Student: The target is a cold-shock protein from a Betaproteobacteria bacterium, possibly just one domain of it. Its sequence is: MPTGIVRSFNVKHGYGFIRPDDGSKDLFVHSGTVKRAGLKPLCENQRLSYDVRSELDGRRSAVDLKAV

The starting antibody Fv, numbered sequentially along each chain, is: VH: EVQLVESGAEVKKPGASVKVSCKASGYTFTSTNMHWVRQAPGQRLEWMGWIYPKKGNAKYSQKFQDRVTITRDTSASTAYMELSSLRSEDTAIYYCARTGDDDDSSSYYGFLNIMEYWGQGTLVTVSS VL: QSALTQPASVSGSPGQSITISCTGTSSDDEDYYFLSWFQQHPGKAPKLMLYDVDKRPSGVSSRFSGSKSGNTASLTISGLQAEDEADYYCSSETESGGYVFGGGTKLTVL

What is the site like?

Tutor: The target's strands present Tyr15, Phe17, Phe28 and His30, along with Glu55 and Arg59. Its loops supply Lys12, His13, Leu56 and Asp57, and a helix adds Arg36. Every structure and effect on binding here is computed, a plausible estimate rather than a measurement.

Student: What happens with heavy-chain tyrosine 108 to isoleucine and light-chain serine 96 to phenylalanine?

Tutor: The modelled interface is essentially unchanged, so the starting design remains the parent. In CDR-H3, Tyr108 rests on target Phe17, whereas Ile108 meets Tyr15. In CDR-L3, Ser96 grazes target Glu55, whereas Phe96 lies against Arg53. The variant seems to exchange contacts without a net gain.

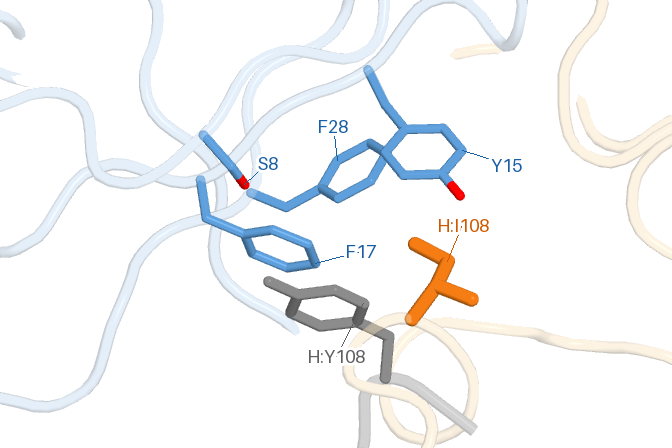
Heavy-chain tyrosine 108 to isoleucine, with the old side chain gray, the new one orange, and target Tyr15, Phe17 and Phe28 blue. Throughout, dashed lines are the polar contacts of just the one model drawn; the text follows the consensus of the predictions, so the two can differ.

Student: And heavy-chain serine 106 to tyrosine and tyrosine 109 to histidine, with light-chain valine 53 to isoleucine?

Tutor: The modelled interface improves, and this variant becomes the parent. Neither heavy-chain position holds a steady target contact before or after. In CDR-L2, Ile53 reaches target His13, which the shorter valine does not. That added packing may help, though the substitutions are not separated.

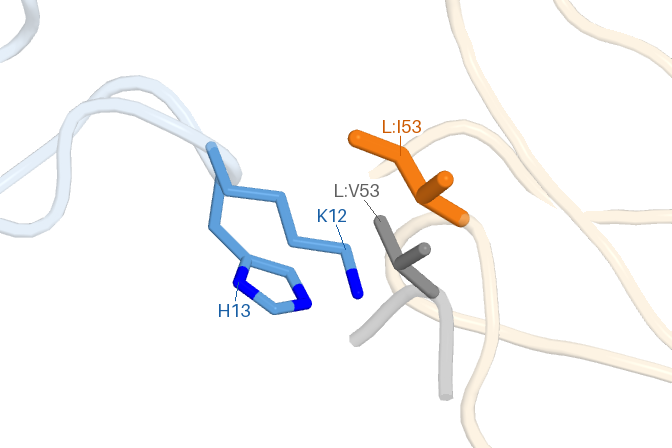
Light-chain valine 53 to isoleucine, beside target Lys12 and His13.

Student: What about heavy-chain serine 105 to tyrosine, with light-chain aspartate 54 to glutamate and glycine 97 to leucine?

Tutor: These improve the modelled interface and are carried forward. Leu97 in CDR-L3 packs against target Glu55, which glycine only brushes. Glu54 keeps the aspartate's salt bridge to target Lys12 and hydrogen bond to His13, while position 105 stays out of steady contact. The pose also shifts: light-chain Ile53 gains target Lys12, and heavy-chain Lys59 loses its salt bridge to Glu55. No single change can take the credit.

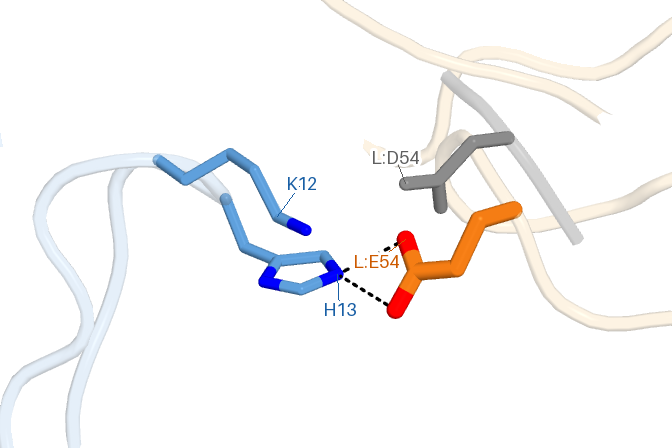
Light-chain aspartate 54 to glutamate, with target Lys12 and His13.

Student: How do light-chain lysine 55 to alanine and leucine 97 to isoleucine fare?

Tutor: The modelled interface deteriorates, so the parent stays. Position 55 has no stable contact either way, and Ile97 keeps target Glu55 while adding Arg59. The contacts don't explain the loss.

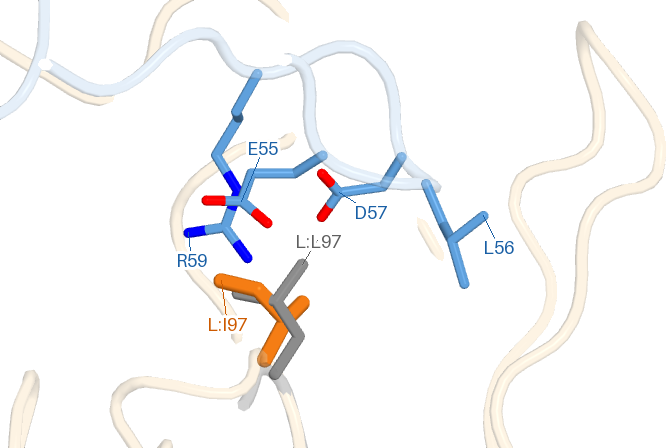
Light-chain leucine 97 to isoleucine, near target Glu55, Leu56, Asp57 and Arg59.

Student: What of heavy-chain tyrosine 52 to valine with light-chain aspartate 52 to serine?

Tutor: The modelled interface deteriorates sharply, and the pair is dropped. In the parent, heavy-chain Tyr52 in CDR-H2 leans on target Asp57, while light-chain Asp52 in CDR-L2 hydrogen-bonds to Tyr15 and, through backbone, to His13. The variant has no reliable predicted placement. Shorter side chains may weaken both edges of the site at once.

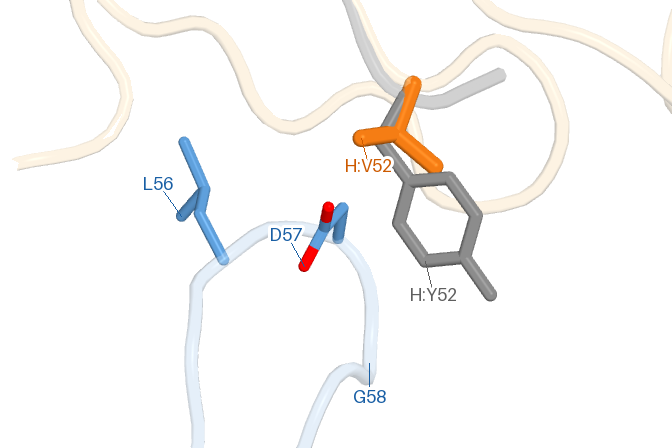
Heavy-chain tyrosine 52 to valine, by target Leu56, Asp57 and Gly58.

Student: And heavy-chain tyrosine 106 to serine, with light-chain glutamate 54 to aspartate and lysine 55 to glutamate?

Tutor: The parent is kept, because the modelled interface deteriorates. Asp54 retains the salt bridge to target Lys12 but loses the hydrogen bond to His13, and light-chain Asp31 lets go of the target's Gly32 backbone. Positions 106 and 55 remain without steady contacts. Aspartate does reach His13 in an earlier parent, so its shorter length is an incomplete explanation.

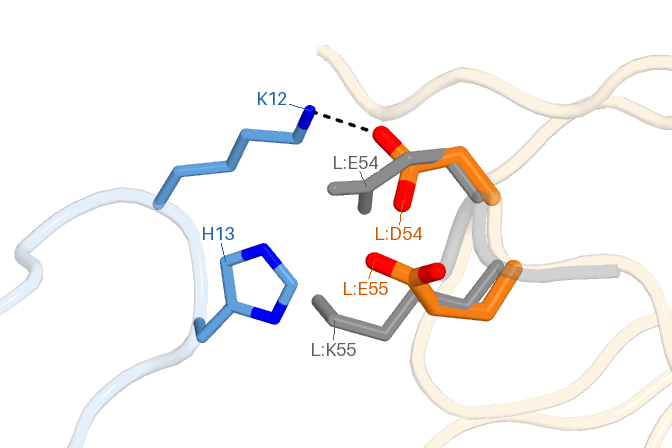
Light-chain glutamate 54 to aspartate and lysine 55 to glutamate, with target Lys12 and His13.

Student: What comes of heavy-chain tyrosine 106 to serine and histidine 109 to tyrosine, plus light-chain tyrosine 32 to phenylalanine?

Tutor: The modelled interface holds about level, and the parent stands. None of these positions touches the target consistently, before or after. Since both heavy-chain substitutions restore starting residues, the result hints that light-chain Ile53 matters more in the gain they share with it.

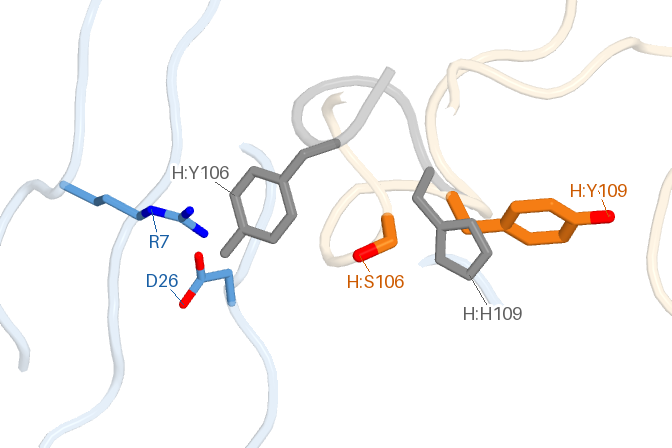
Heavy-chain histidine 109 to tyrosine and tyrosine 106 to serine, with target Arg7 and Asp26.

Student: How about light-chain aspartate 52 to asparagine and isoleucine 53 to leucine?

Tutor: With these the modelled interface deteriorates, and neither is kept. Leu53 contacts target Lys12 and His13 as isoleucine does. Asn52 preserves the hydrogen bonds to His13 and Tyr15 but no longer packs against Tyr15. It also lacks the negative charge, which may suit the neighbourhood of target Lys12 and His13.

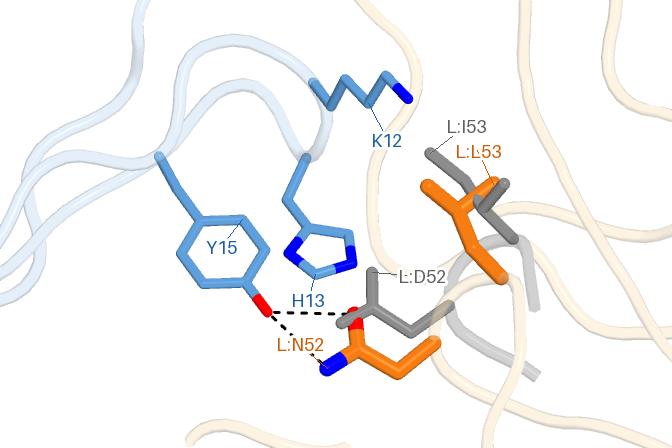
Light-chain aspartate 52 to asparagine and isoleucine 53 to leucine, facing target Lys12, His13 and Tyr15.

Student: And heavy-chain asparagine 33 to histidine with light-chain aspartate 52 to asparagine?

Tutor: The modelled interface deteriorates severely, leaving the parent in place. The parent's Asn33 in CDR-H1 hydrogen-bonds to target Asp57, and its Asp52 holds His13 and Tyr15. The variant's position is too uncertain to read new contacts. Asn52 still permits a pose alongside Leu53, so the bulkier histidine may add to the damage.

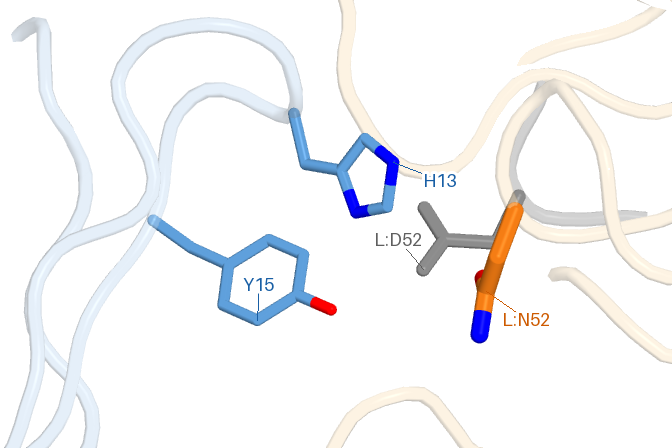
Light-chain aspartate 52 to asparagine, next to target His13 and Tyr15.

Student: What do heavy-chain tyrosine 108 to phenylalanine and light-chain glutamate 93 to arginine do?

Tutor: They make the modelled interface deteriorate greatly and are discarded. Glu93 in CDR-L3 forms a salt bridge with target Arg59; Arg93 pairs with Glu55 instead, and the pose moves. Phe108 meets target Tyr15, where this parent's tyrosine has no steady contact, but heavy-chain Phe111 loses Phe17. Placing a positive charge near Arg59 is the likelier culprit.

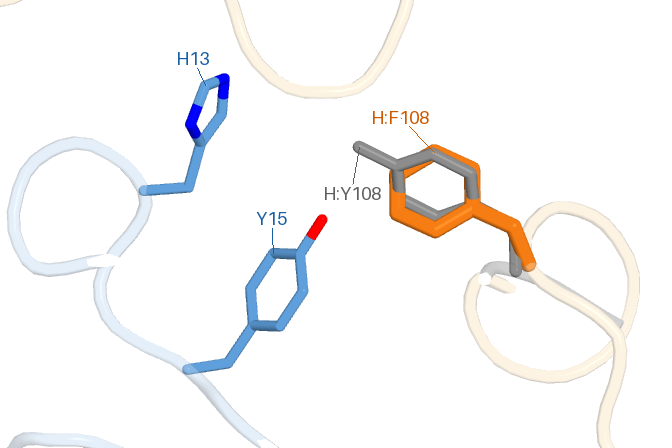
Heavy-chain tyrosine 108 to phenylalanine, near target His13 and Tyr15.

Student: What about light-chain aspartate 31 to glutamate, tyrosine 33 to valine and glutamate 54 to tyrosine?

Tutor: The modelled interface deteriorates, and the parent carries on. In CDR-L1, Asp31 and Tyr33 both hydrogen-bond to the target's Gly32 backbone, and their replacements do not. Glu31 instead finds target His30, Ser31 and Lys35, while Val33 keeps Gly14 and His30 and adds Tyr15. Tyr54 rests on target His13, giving up that hydrogen bond and the Lys12 salt bridge. The new contacts apparently fail to repay the lost polar ones.

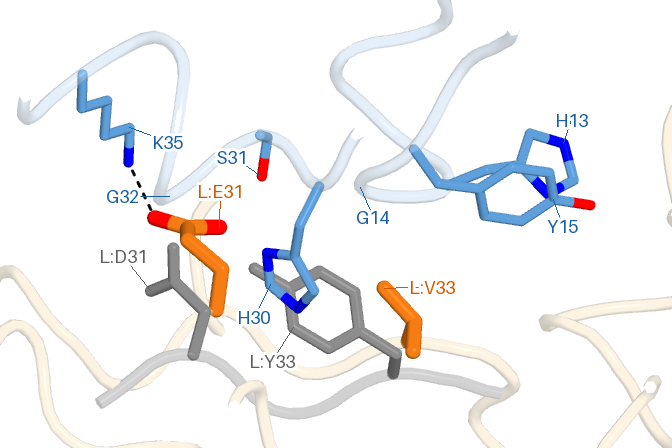
Light-chain tyrosine 33 to valine and aspartate 31 to glutamate, among target Tyr15, His30, Ser31, Gly32 and Lys35.

Student: And heavy-chain alanine 58 to proline, tyrosine 106 to valine and glycine 110 to asparagine?

Tutor: There is no clear change in the modelled interface, so the parent remains. Before and after, position 58 only skims target Leu56, position 110 skims Arg59, and position 106 has no lasting contact. Such marginal positions seem tolerant.

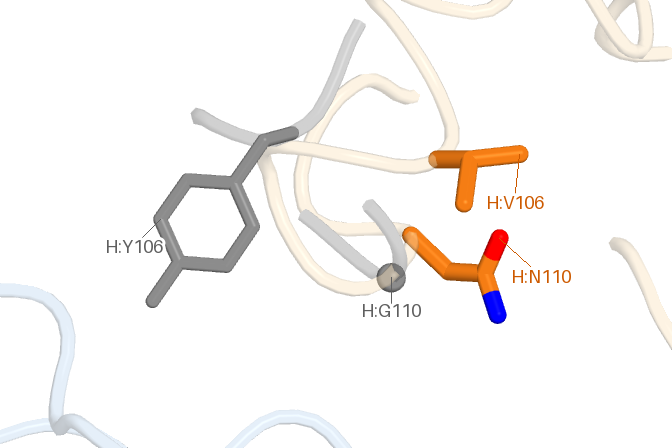
Heavy-chain tyrosine 106 to valine and glycine 110 to asparagine, with the old binder laid onto the new pose and no target residue close enough to draw.

Student: What follows from heavy-chain serine 31 to aspartate and phenylalanine 111 to tryptophan?

Tutor: The modelled interface improves, making this the new parent. Phe111 in CDR-H3 lies against target Phe17, Phe28 and Arg59. Trp111 gives up Phe17 but spreads over Phe28, His30, Arg59, Arg60 and Ser61, and hydrogen-bonds to the Arg60 backbone. Indole offers a broader face and an NH donor that phenylalanine lacks. Position 31 makes no steady contact either way, so tryptophan is the probable, though not isolated, cause.

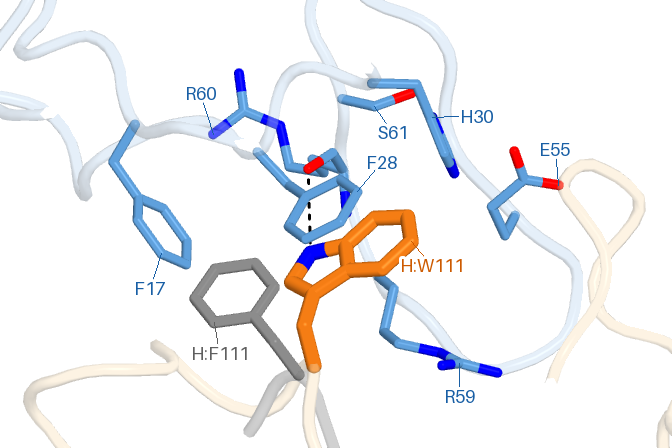
Heavy-chain phenylalanine 111 to tryptophan, among target Phe17, Phe28, His30, Arg59, Arg60 and Ser61.

Student: How about heavy-chain asparagine 57 to tyrosine, with light-chain aspartate 52 to asparagine and isoleucine 53 to phenylalanine?

Tutor: The modelled interface deteriorates steeply, and none is retained. Tyr57 in CDR-H2 still touches target Leu56 but loses asparagine's hydrogen bond to its backbone. Asn52 keeps only the hydrogen bond to target Tyr15, and Phe53 holds His13 but loses Lys12. Both flanks appear to loosen.

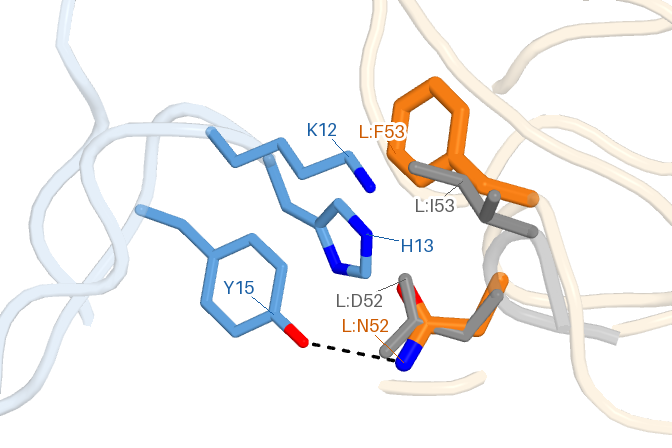
Light-chain aspartate 52 to asparagine and isoleucine 53 to phenylalanine, against target Lys12, His13 and Tyr15.

Student: And heavy-chain tyrosine 108 to serine and tryptophan 111 to proline, with light-chain glutamate 54 to aspartate?

Tutor: Here the modelled interface deteriorates markedly, so the parent stays. Pro111 keeps none of tryptophan's contacts, and Ser108 leaves target Tyr15, merely grazing Arg7 and Lys25. Asp54 swaps a hydrogen bond to target His13 for a salt bridge to Lys12, which presumably cannot replace so much aromatic packing.

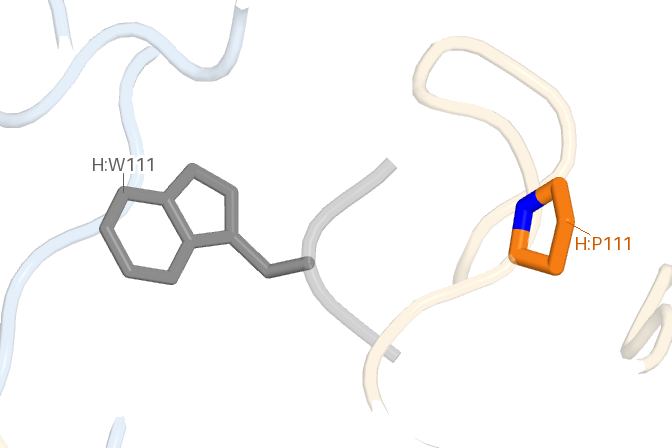
Heavy-chain tryptophan 111 to proline, with the old binder laid onto the new pose and no target residue near enough to show.

Student: Which design is best overall?

Tutor: The parent that gains Trp111, whose modelled interface is confidently predicted and improves greatly on the start. It carries heavy-chain Asp31, Tyr105, Tyr106, His109 and Trp111, and light-chain Ile53, Glu54 and Leu97: VH: EVQLVESGAEVKKPGASVKVSCKASGYTFTDTNMHWVRQAPGQRLEWMGWIYPKKGNAKYSQKFQDRVTITRDTSASTAYMELSSLRSEDTAIYYCARTGDDDDYYSYHGWLNIMEYWGQGTLVTVSS VL: QSALTQPASVSGSPGQSITISCTGTSSDDEDYYFLSWFQQHPGKAPKLMLYDIEKRPSGVSSRFSGSKSGNTASLTISGLQAEDEADYYCSSETESLGYVFGGGTKLTVL

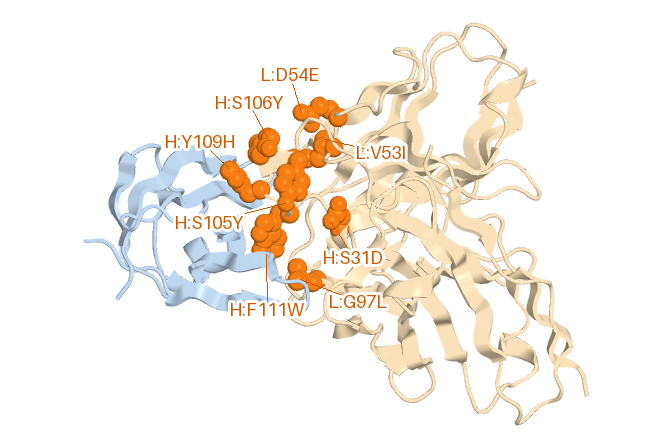
The final complex, with the target pale blue, the binder pale orange, and side chains that differ from the start as orange spheres.

Student: So what does this target want from a binder?

Tutor: The predictions favor a large aromatic at heavy-chain 111, over target Phe28, His30 and Arg59, with tryptophan in the best design. They favor acidic light-chain residues: Asp52 at target His13 and Tyr15, Glu54 near Lys12 and His13, and Glu93 opposite Arg59. Aliphatic light-chain Ile53 and Leu97 add packing at target His13 and Glu55. Around target Leu56 and Asp57, they favor keeping heavy-chain Asn33 and Asn57 for hydrogen bonds, and Trp50 and Tyr52 for packing.

They disfavor replacing light-chain Asp52, reversing the charge at light-chain 93, or stripping the aromatic from heavy-chain 111, while heavy-chain 106 looks flexible. Because every variant combines substitutions, each of these preferences is an inference.